Designing a nanobody against an ABM domain-containing protein

The target, an ABM domain-containing protein from Actinomycetes: MSAEASKGEVVVVTRFKVDPANIEELKAKHDSLVSALRPVASGPREAELGRVDDQTWAVVWRWDTAEQLRTAQQNAQSIPEVAAAFALISDVSGEAVEVAQRV

The starting nanobody, numbered sequentially along its chain: QVQLQESGGGLVQAGESLRLSCAASGGTSSLGVMGWFRQAPGKEREFVASILLSNGSTYAMDFVKGRFTISRDNSKNTLYLQMNSLKPEDTAVYYCAALRFGASRRRDFLTQYWGQGTQVTVSS

This is the structural model for those sequences.
Amino acid sequence: MSAEASKGEVVVVTRFKVDPANIEELKAKHDSLVSALRPVASGPREAELGRVDDQTWAVVWRWDTAEQLRTAQQNAQSIPEVAAAFALISDVSGEAVEVAQRV
Amino acid sequence: QVQLQESGGGLVQAGESLRLSCAASGGTSSLGVMGWFRQAPGKEREFVASILLSNGSTYAMDFVKGRFTISRDNSKNTLYLQMNSLKPEDTAVYYCAALRFGASRRRDFLTQYWGQGTQVTVSS
Repeated sequence: MSAEASKGEVVVVTRFKVDPANIEELKAKHDSLVSALRPVASGPREAELGRVDDQTWAVVWRWDTAEQLRTAQQNAQSIPEVAAAFALISDVSGEAVEVAQRV
Repeated sequence: QVQLQESGGGLVQAGESLRLSCAASGGTSSLGVMGWFRQAPGKEREFVASILLSNGSTYAMDFVKGRFTISRDNSKNTLYLQMNSLKPEDTAVYYCAALRFGASRRRDFLTQYWGQGTQVTVSS
């Protein structure tokens, strides 16, 4: 039901710097990381990688529930794809945003 | 909050070894991954190696395999980089970095921390 769609939904927005020469590798590592997380955390439901400027990029990951996100965090510390992504990016900051409305 | 302090850098001759340490303090139980980066004069910072803190799994660049080993001491919250067979090309400032997974705070959900760096100089 549409009324329950935003209950517990969380969006994680993560910003970081990346060397422009490494963008294709970043795309590949992002795909691999999401693929590694989905079996263990049942998410993210959607994952987008976008450009803010030449050196600053962001990922937007949508989670159906906060519990799925917590499961992903707990498992991320043992997933090799996390270490591979860590190698490519710097100045990382991420925020979890509780969804209040979707139109 | 999380603080990282590198030590162990210095001037060494080519072929010698050096061990770098990175002491982590300030809320270290939520760190998920730690690693080493380096920056040579006039070059971009580059990744060297990392370790997942929950299971000790490591990831390293090909140029360091066989020469450098990343490890940790769980009881002391200390990360190490053992550097063997050093070459002049390894001359750089070496930085410790960590990624913190915040579980309960929206603004600090994911945060990367950096140390101040330690200089390694390898003379021929």

All structures and binding effects here are computer predictions, not measurements.

Problem: What happens when the nanobody's CDR3 takes aspartate in place of Gly102 and glutamate in place of Ser104?

Solution: The mutations are predicted to be neutral, so the starting design remains the parent sequence. Glu104 forms a salt bridge with the target's Arg70, but position 102 loses its backbone hydrogen bond to the target's Gln73. The two effects may cancel.

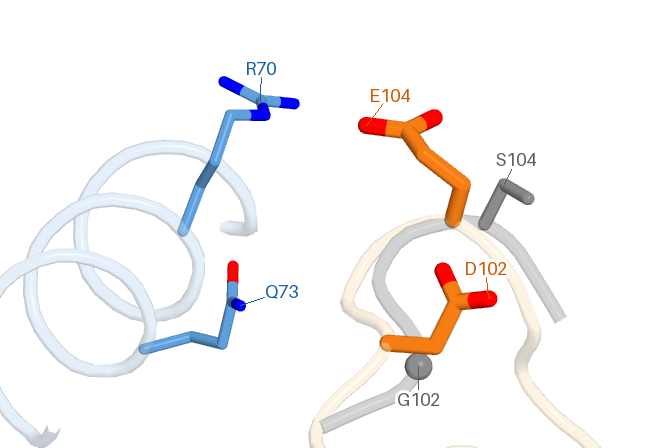
Aspartate at 102 and glutamate at 104 with target Arg70 and Gln73, showing old side chains in gray, new ones in orange and target residues in blue. The close-ups each come from a single predicted structure, whose polar contacts are dashed; the discussion ignores those that don't recur across predictions.

Problem: What about phenylalanine in place of Leu52 in CDR2 and proline in place of Phe109 in CDR3?

Solution: The predicted loss is large, and the parent stays. No reliable bound arrangement emerges. Phe109 normally lies against the target's Val12, Leu69, Gln73, Glu95 and Ala96 and pairs its backbone with Gly94. Proline lacks both the aromatic ring and a backbone NH, making it a plausible culprit.

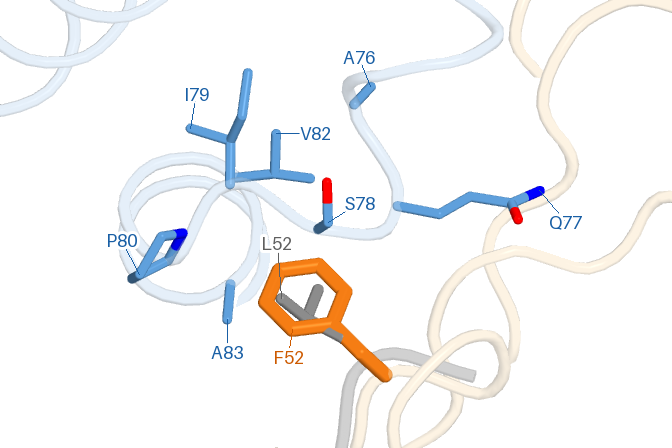
Phenylalanine at 52 with target Ala76 to Pro80, Val82 and Ala83.

Problem: How does CDR3 respond to asparagine in place of Gly102, leucine in place of Arg106 and proline in place of Arg107?

Solution: Predicted affinity decreases sharply, and the mutations are dropped. The backbone bond to the target's Ala96 moves from position 106 to 107, and Phe109 loses contact with that alanine. The loop may sit less well along the target's strand.

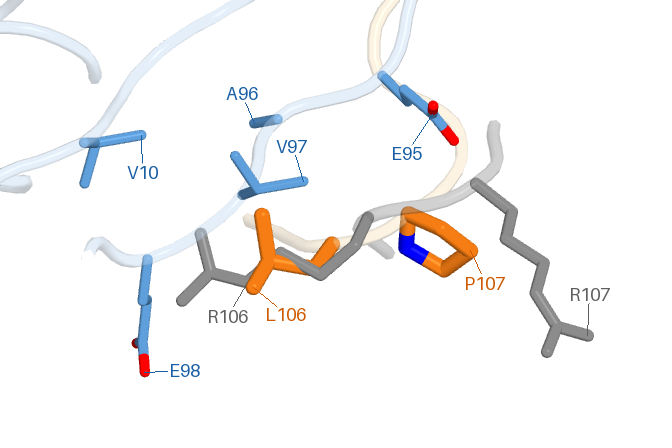
Leucine at 106 and proline at 107 with target Val10 and Glu95 to Glu98.

Problem: Suppose we put isoleucine in place of Gly32 in CDR1 and tryptophan in place of Leu53 in CDR2. What follows?

Solution: A predicted gain, and this design becomes the parent sequence. Ile32 rests against the target's Ala76 and Gln77, where glycine had no side chain to offer. Trp53, like the leucine, only grazes Gln77. The added packing may explain the gain, though neither mutation is tested alone.

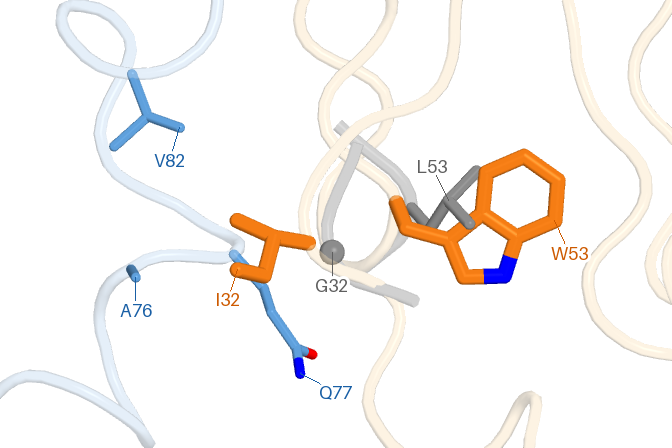
Isoleucine at 32 and tryptophan at 53 with target Ala76, Gln77 and Val82.

Problem: What comes of glycine in place of Ile32, isoleucine in place of Val33 and alanine in place of Leu110?

Solution: This step is predicted to diminish binding greatly, so the parent stands. Ile33 adds contact with the target's Val82, but Gly32 gives up the packing just gained. Ala110 hardly reaches the target's Val92 and loses leucine's backbone bond to Gly94. Either truncation could be costly.

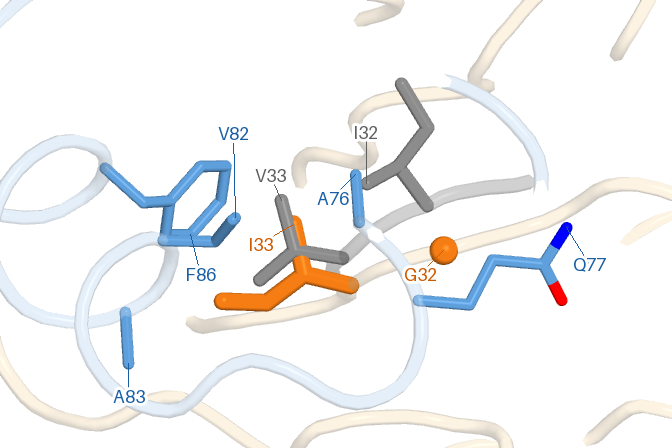
Isoleucine at 33 and glycine at 32 with target Ala76, Gln77, Val82, Ala83 and Phe86.

Problem: How does the nanobody fare with lysine in place of Ile32, tryptophan in place of Leu52 and phenylalanine in place of Leu110?

Solution: The predicted effect is strongly negative, and the parent is kept. Three aliphatic contact residues become charged or bulkier, but without a trustworthy model of the complex we cannot assign blame.

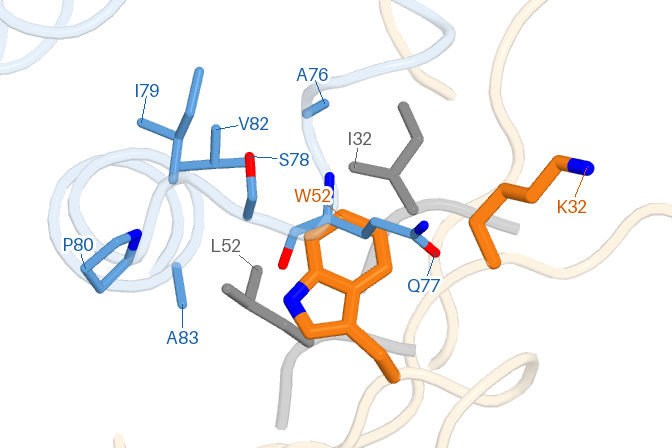
Tryptophan at 52 and lysine at 32 with target Ala76 to Pro80, Val82 and Ala83.

Problem: What is the effect of threonine in place of Ser50 in CDR2 and proline in place of Ala97 at the base of CDR3?

Solution: Predicted affinity decreases, and both are discarded. Position 50 loses its hydrogen bond to the backbone of the target's Ala83. Pro97 reaches the target's Phe86, but the nanobody's Phe37 loses that ring, perhaps through crowding.

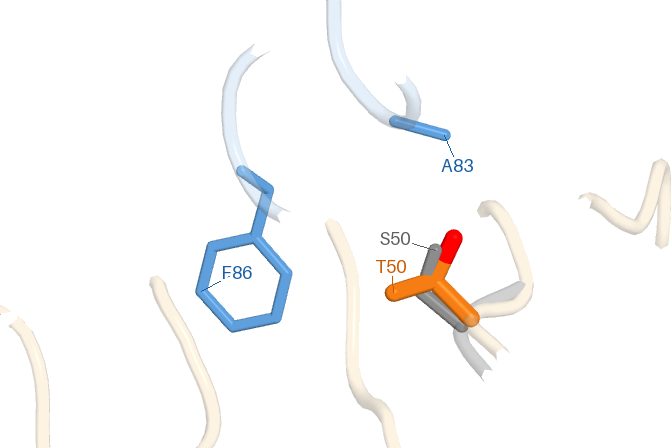
Threonine at 50 with target Ala83 and Phe86.

Problem: And if we try threonine in place of Asn55 and valine in place of Ala97?

Solution: The predicted effect is negligible, leaving the parent unchanged. Thr55 still touches the target's Ser78 but loses the hydrogen bond to its backbone, while Val97 gains contact with the target's Phe86. This may be an even trade.

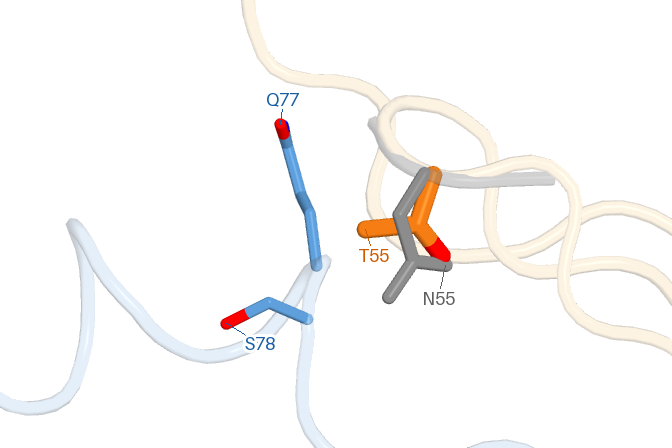
Threonine at 55 with target Gln77 and Ser78.

Problem: What do asparagine in place of Arg105 and glutamine in place of Phe109 do?

Solution: They are predicted to be highly deleterious and are not kept. Asn105 loses a salt bridge to the target's Glu98, and Gln109 merely brushes the target's Gly94. A polar amide probably suits the greasy surface around target Val12 and Leu69 poorly.

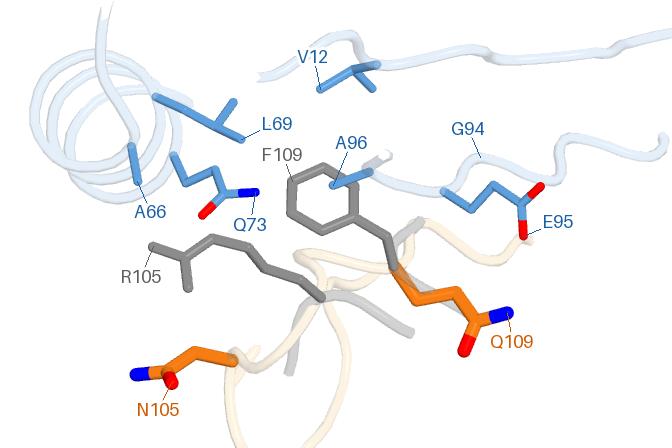
Glutamine at 109 and asparagine at 105 with target Val12, Ala66, Leu69, Gln73 and Gly94 to Ala96.

Problem: What happens with tyrosine in place of Leu99 and tryptophan in place of both Phe101 and Phe109?

Solution: A large predicted loss follows, and the parent stays. Tyr99 and Trp101 add hydrogen bonds to the backbone of the target's Ile89 and Gln73, and Trp109 keeps most of the old contacts. Yet the nanobody's Phe37 and Ser50 both lose the target's Phe86, so the extra bulk may disturb the fit elsewhere.

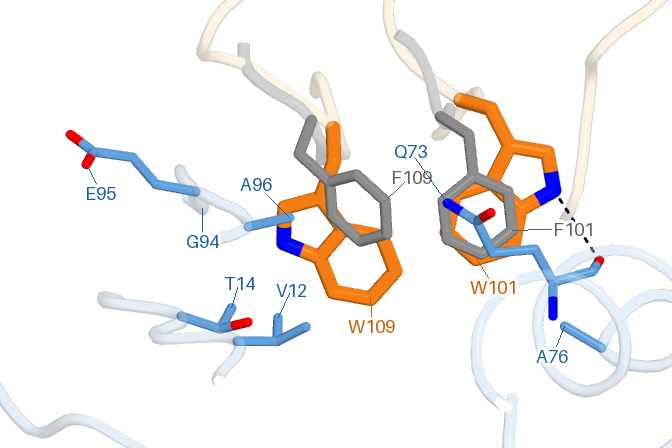
Tryptophans at 109 and 101 with target Val12, Thr14, Gln73, Ala76 and Gly94 to Ala96.

Problem: How does CDR2 take phenylalanine in place of Leu52 and arginine in place of Ser54?

Solution: The pair is predicted to boost binding, giving a new parent sequence. Phe52 covers much the same patch as leucine, including the target's Pro80, Val82 and Ala83. Arg54 keeps a backbone bond to the target's Gln77, and Trp53 and Asn55 now bond to that residue too, although Ile32 loses its packing. A better-seated loop may be the reason. Phe52 is tolerated here, which points to proline in the second step.

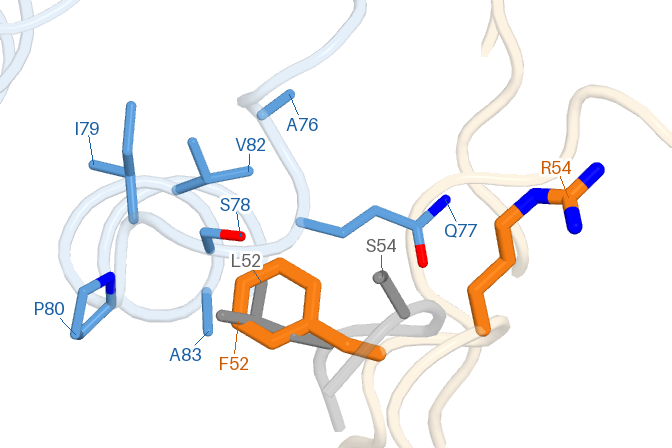
Phenylalanine at 52 and arginine at 54 with target Ala76 to Pro80, Val82 and Ala83.

Problem: What results from isoleucine in place of Val33, asparagine in place of Arg105 and arginine in place of Thr111?

Solution: Predicted affinity increases, and all three pass into the parent sequence. Ile33 keeps the target's Phe86 and also reaches Ala83, plausibly filling a small gap. Asn105 makes no lasting contact, and Arg111 only skims the target's Val92 and Ser93. Ile33 and Asn105 each appeared in an earlier loss, which now seems due to the accompanying mutations.

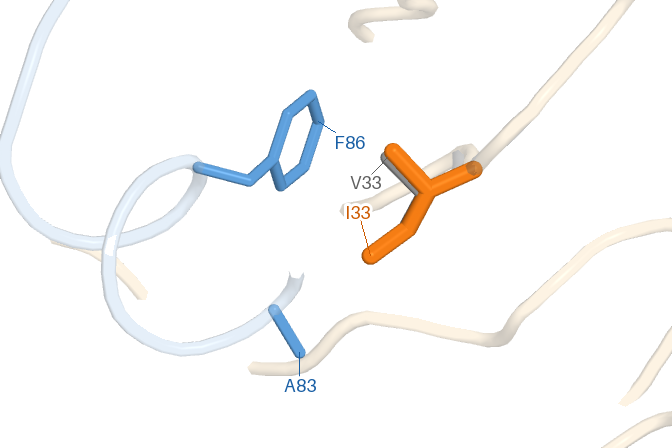
Isoleucine at 33 with target Ala83 and Phe86.

Problem: Where do histidine in place of Phe52 and methionine in place of Tyr59 leave us?

Solution: Predicted affinity is essentially unchanged, so the parent stands. His52 hydrogen-bonds to the backbone of the target's Gln77 and Ile79 but lets go of Pro80 and Ala83, and three backbone bonds from the nanobody to Gln77 vanish. Met59 exchanges the target's Ala87 for Ala84. The new contacts seem only to offset the lost ones.

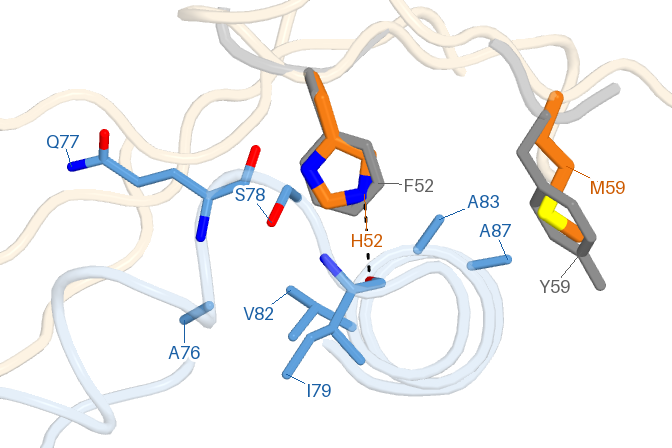
Histidine at 52 and methionine at 59 with target Ala76 to Ile79, Val82, Ala83 and Ala87.

Problem: What about isoleucine in place of Leu31, serine in place of Ile32 and leucine in place of Phe109?

Solution: The predicted effect is negative, and none is retained. Ser32 touches the target's Gln77, but positions 31, 53 and 54 lose their backbone bonds to it. Leu109 holds the target's Val12 and Glu95 yet misses Leu69, Gln73 and Ala96. Both sites may contribute.

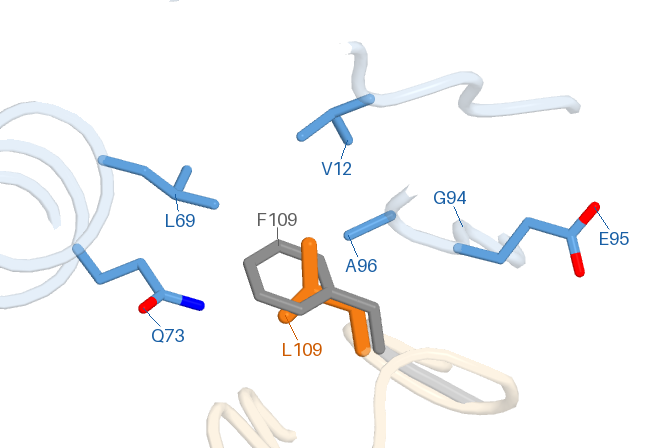
Leucine at 109 with target Val12, Leu69, Gln73 and Gly94 to Ala96.

Problem: What follows from leucine in place of Arg54 and tryptophan in place of Ala97?

Solution: Predicted affinity falls steeply, so we keep the parent. Leu54 preserves arginine's contacts with the target's Gln77. Trp97 meets the target's Phe86, while the nanobody's Ile33, Phe37 and Phe47 all lose it. One large ring appears to displace several useful contacts.

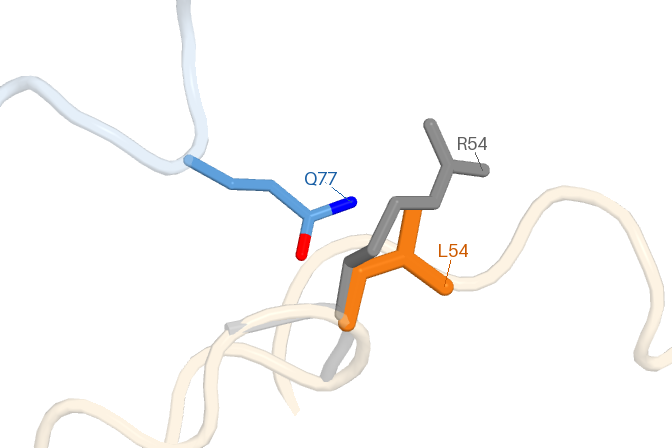
Leucine at 54 with target Gln77.

Problem: How do tryptophan in place of Phe52, tyrosine in place of Phe109 and histidine in place of Leu110 perform?

Solution: They are predicted to diminish binding severely and are set aside. Tyr109 and His110 add hydrogen bonds to the target's Gln73 and Thr14. However, His110 leaves the target's Val92, Trp52 leaves Pro80, and three hydrogen bonds to Gln77 disappear. The new polar contacts apparently cannot compensate.

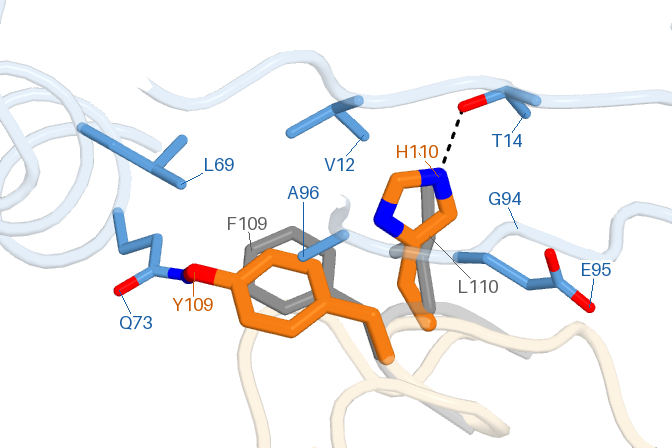
Tyrosine at 109 and histidine at 110 with target Val12, Thr14, Leu69, Gln73 and Gly94 to Ala96.

Problem: What if we put phenylalanine in place of Ser50 and valine in place of Phe109?

Solution: The predicted loss is large, and the parent remains. Val109 no longer reaches the target's Val12, Leu69 or Gln73. Phe50 contacts the target's Ala83, Phe86 and Ala87, but the nanobody's Phe37 and Phe47 lose Phe86. One site is probably underfilled and the other overfilled.

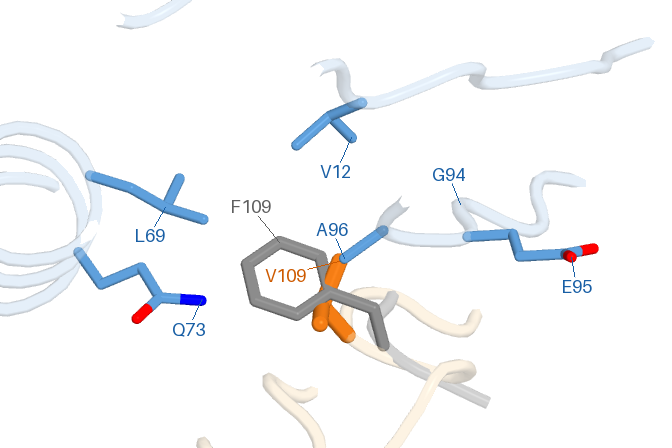
Valine at 109 with target Val12, Leu69, Gln73 and Gly94 to Ala96.

Problem: What do we get from glutamine in place of Ile32, valine in place of Ile33 and leucine in place of Phe109?

Solution: This combination is predicted to be deleterious and is not adopted. Gln32 hydrogen-bonds to the target's Gln73 and Gln77, but Val33 loses the target's Ala83, and Leu109 again misses Leu69, Gln73 and Ala96. The lost packing likely outweighs the new bonds.

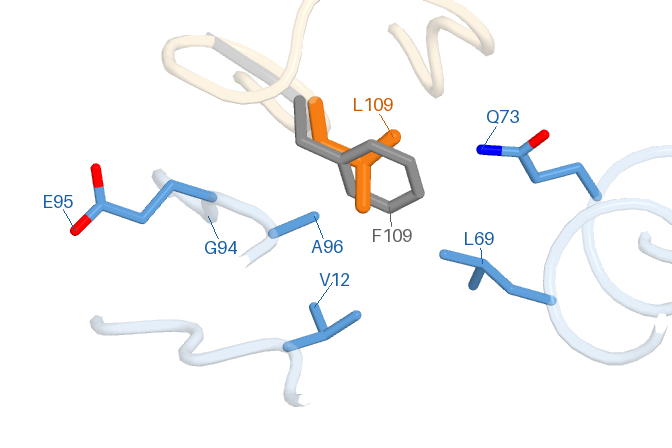
Leucine at 109 with target Val12, Leu69, Gln73 and Gly94 to Ala96.

Problem: What is the outcome with aspartate in place of Ile33 and leucine in place of Tyr59?

Solution: Predicted affinity decreases, and the parent is retained. Leu59 loses the target's Ala87. Asp33 makes no stable contact, and the nanobody's Phe37, Phe47 and Ser50 all lose the target's Phe86. A carboxylate is probably unwelcome beside that hydrophobic ring.

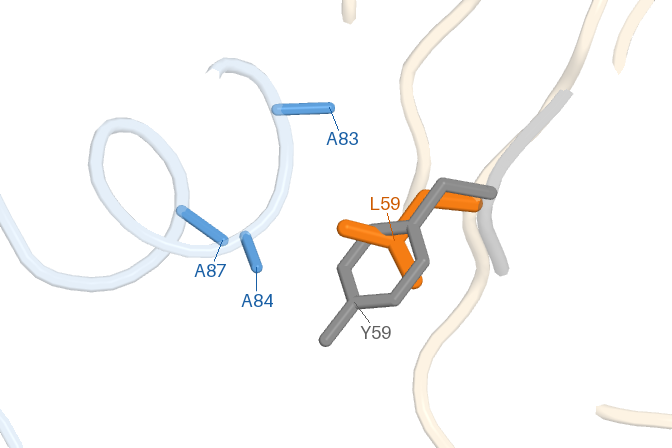
Leucine at 59 with target Ala83, Ala84 and Ala87.

The best design is the parent sequence from the twelfth step, carrying Ile32, Ile33, Phe52, Trp53, Arg54, Asn105 and Arg111. Its interface is modelled with confidence, and its predicted gain over the start is large.

Its sequence: QVQLQESGGGLVQAGESLRLSCAASGGTSSLIIMGWFRQAPGKEREFVASIFWRNGSTYAMDFVKGRFTISRDNSKNTLYLQMNSLKPEDTAVYYCAALRFGASNRRDFLRQYWGQGTQVTVSS

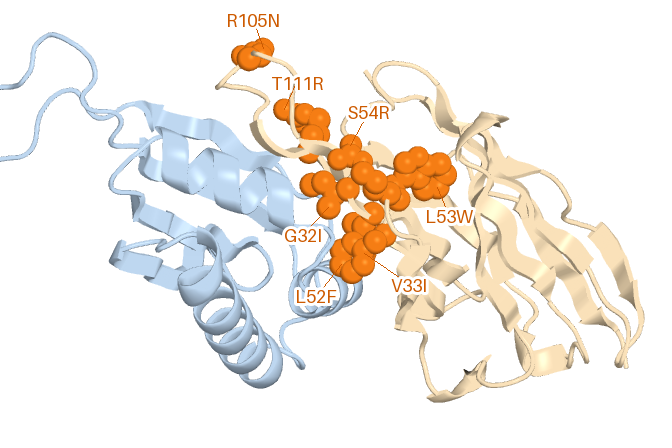
The final complex, with the target in pale blue, the nanobody in pale orange and side chains that differ from the start as orange spheres.

What does this target want? Since mutations always came in groups, the lessons are inferences. The predictions favor surrounding the target's Phe86 with the nanobody's hydrophobic Ile33, Phe37, Phe47 and Leu99, with small residues at 50 and 97. Nearby, they favor a medium-sized ring at 52 against the target's Pro80, Val82 and Ala83, Tyr59 over Ala83 and Ala87, and CDR1 and CDR2 backbones placed to bond with Gln77.

In CDR3, they favor backbone pairing of Arg106 with the target's Ala96, Phe109 and Leu110 with Gly94, and Gln112 with Val92. Leucine at 110 also covers Val92, and phenylalanine at 109 spans the target's Val12, Leu69 and Gln73; every step replacing either brought a predicted loss. The predictions argue against bulk or charge beside the target's Phe86, proline in the paired stretch of CDR3, and giving up hydrophobic packing for extra hydrogen bonds.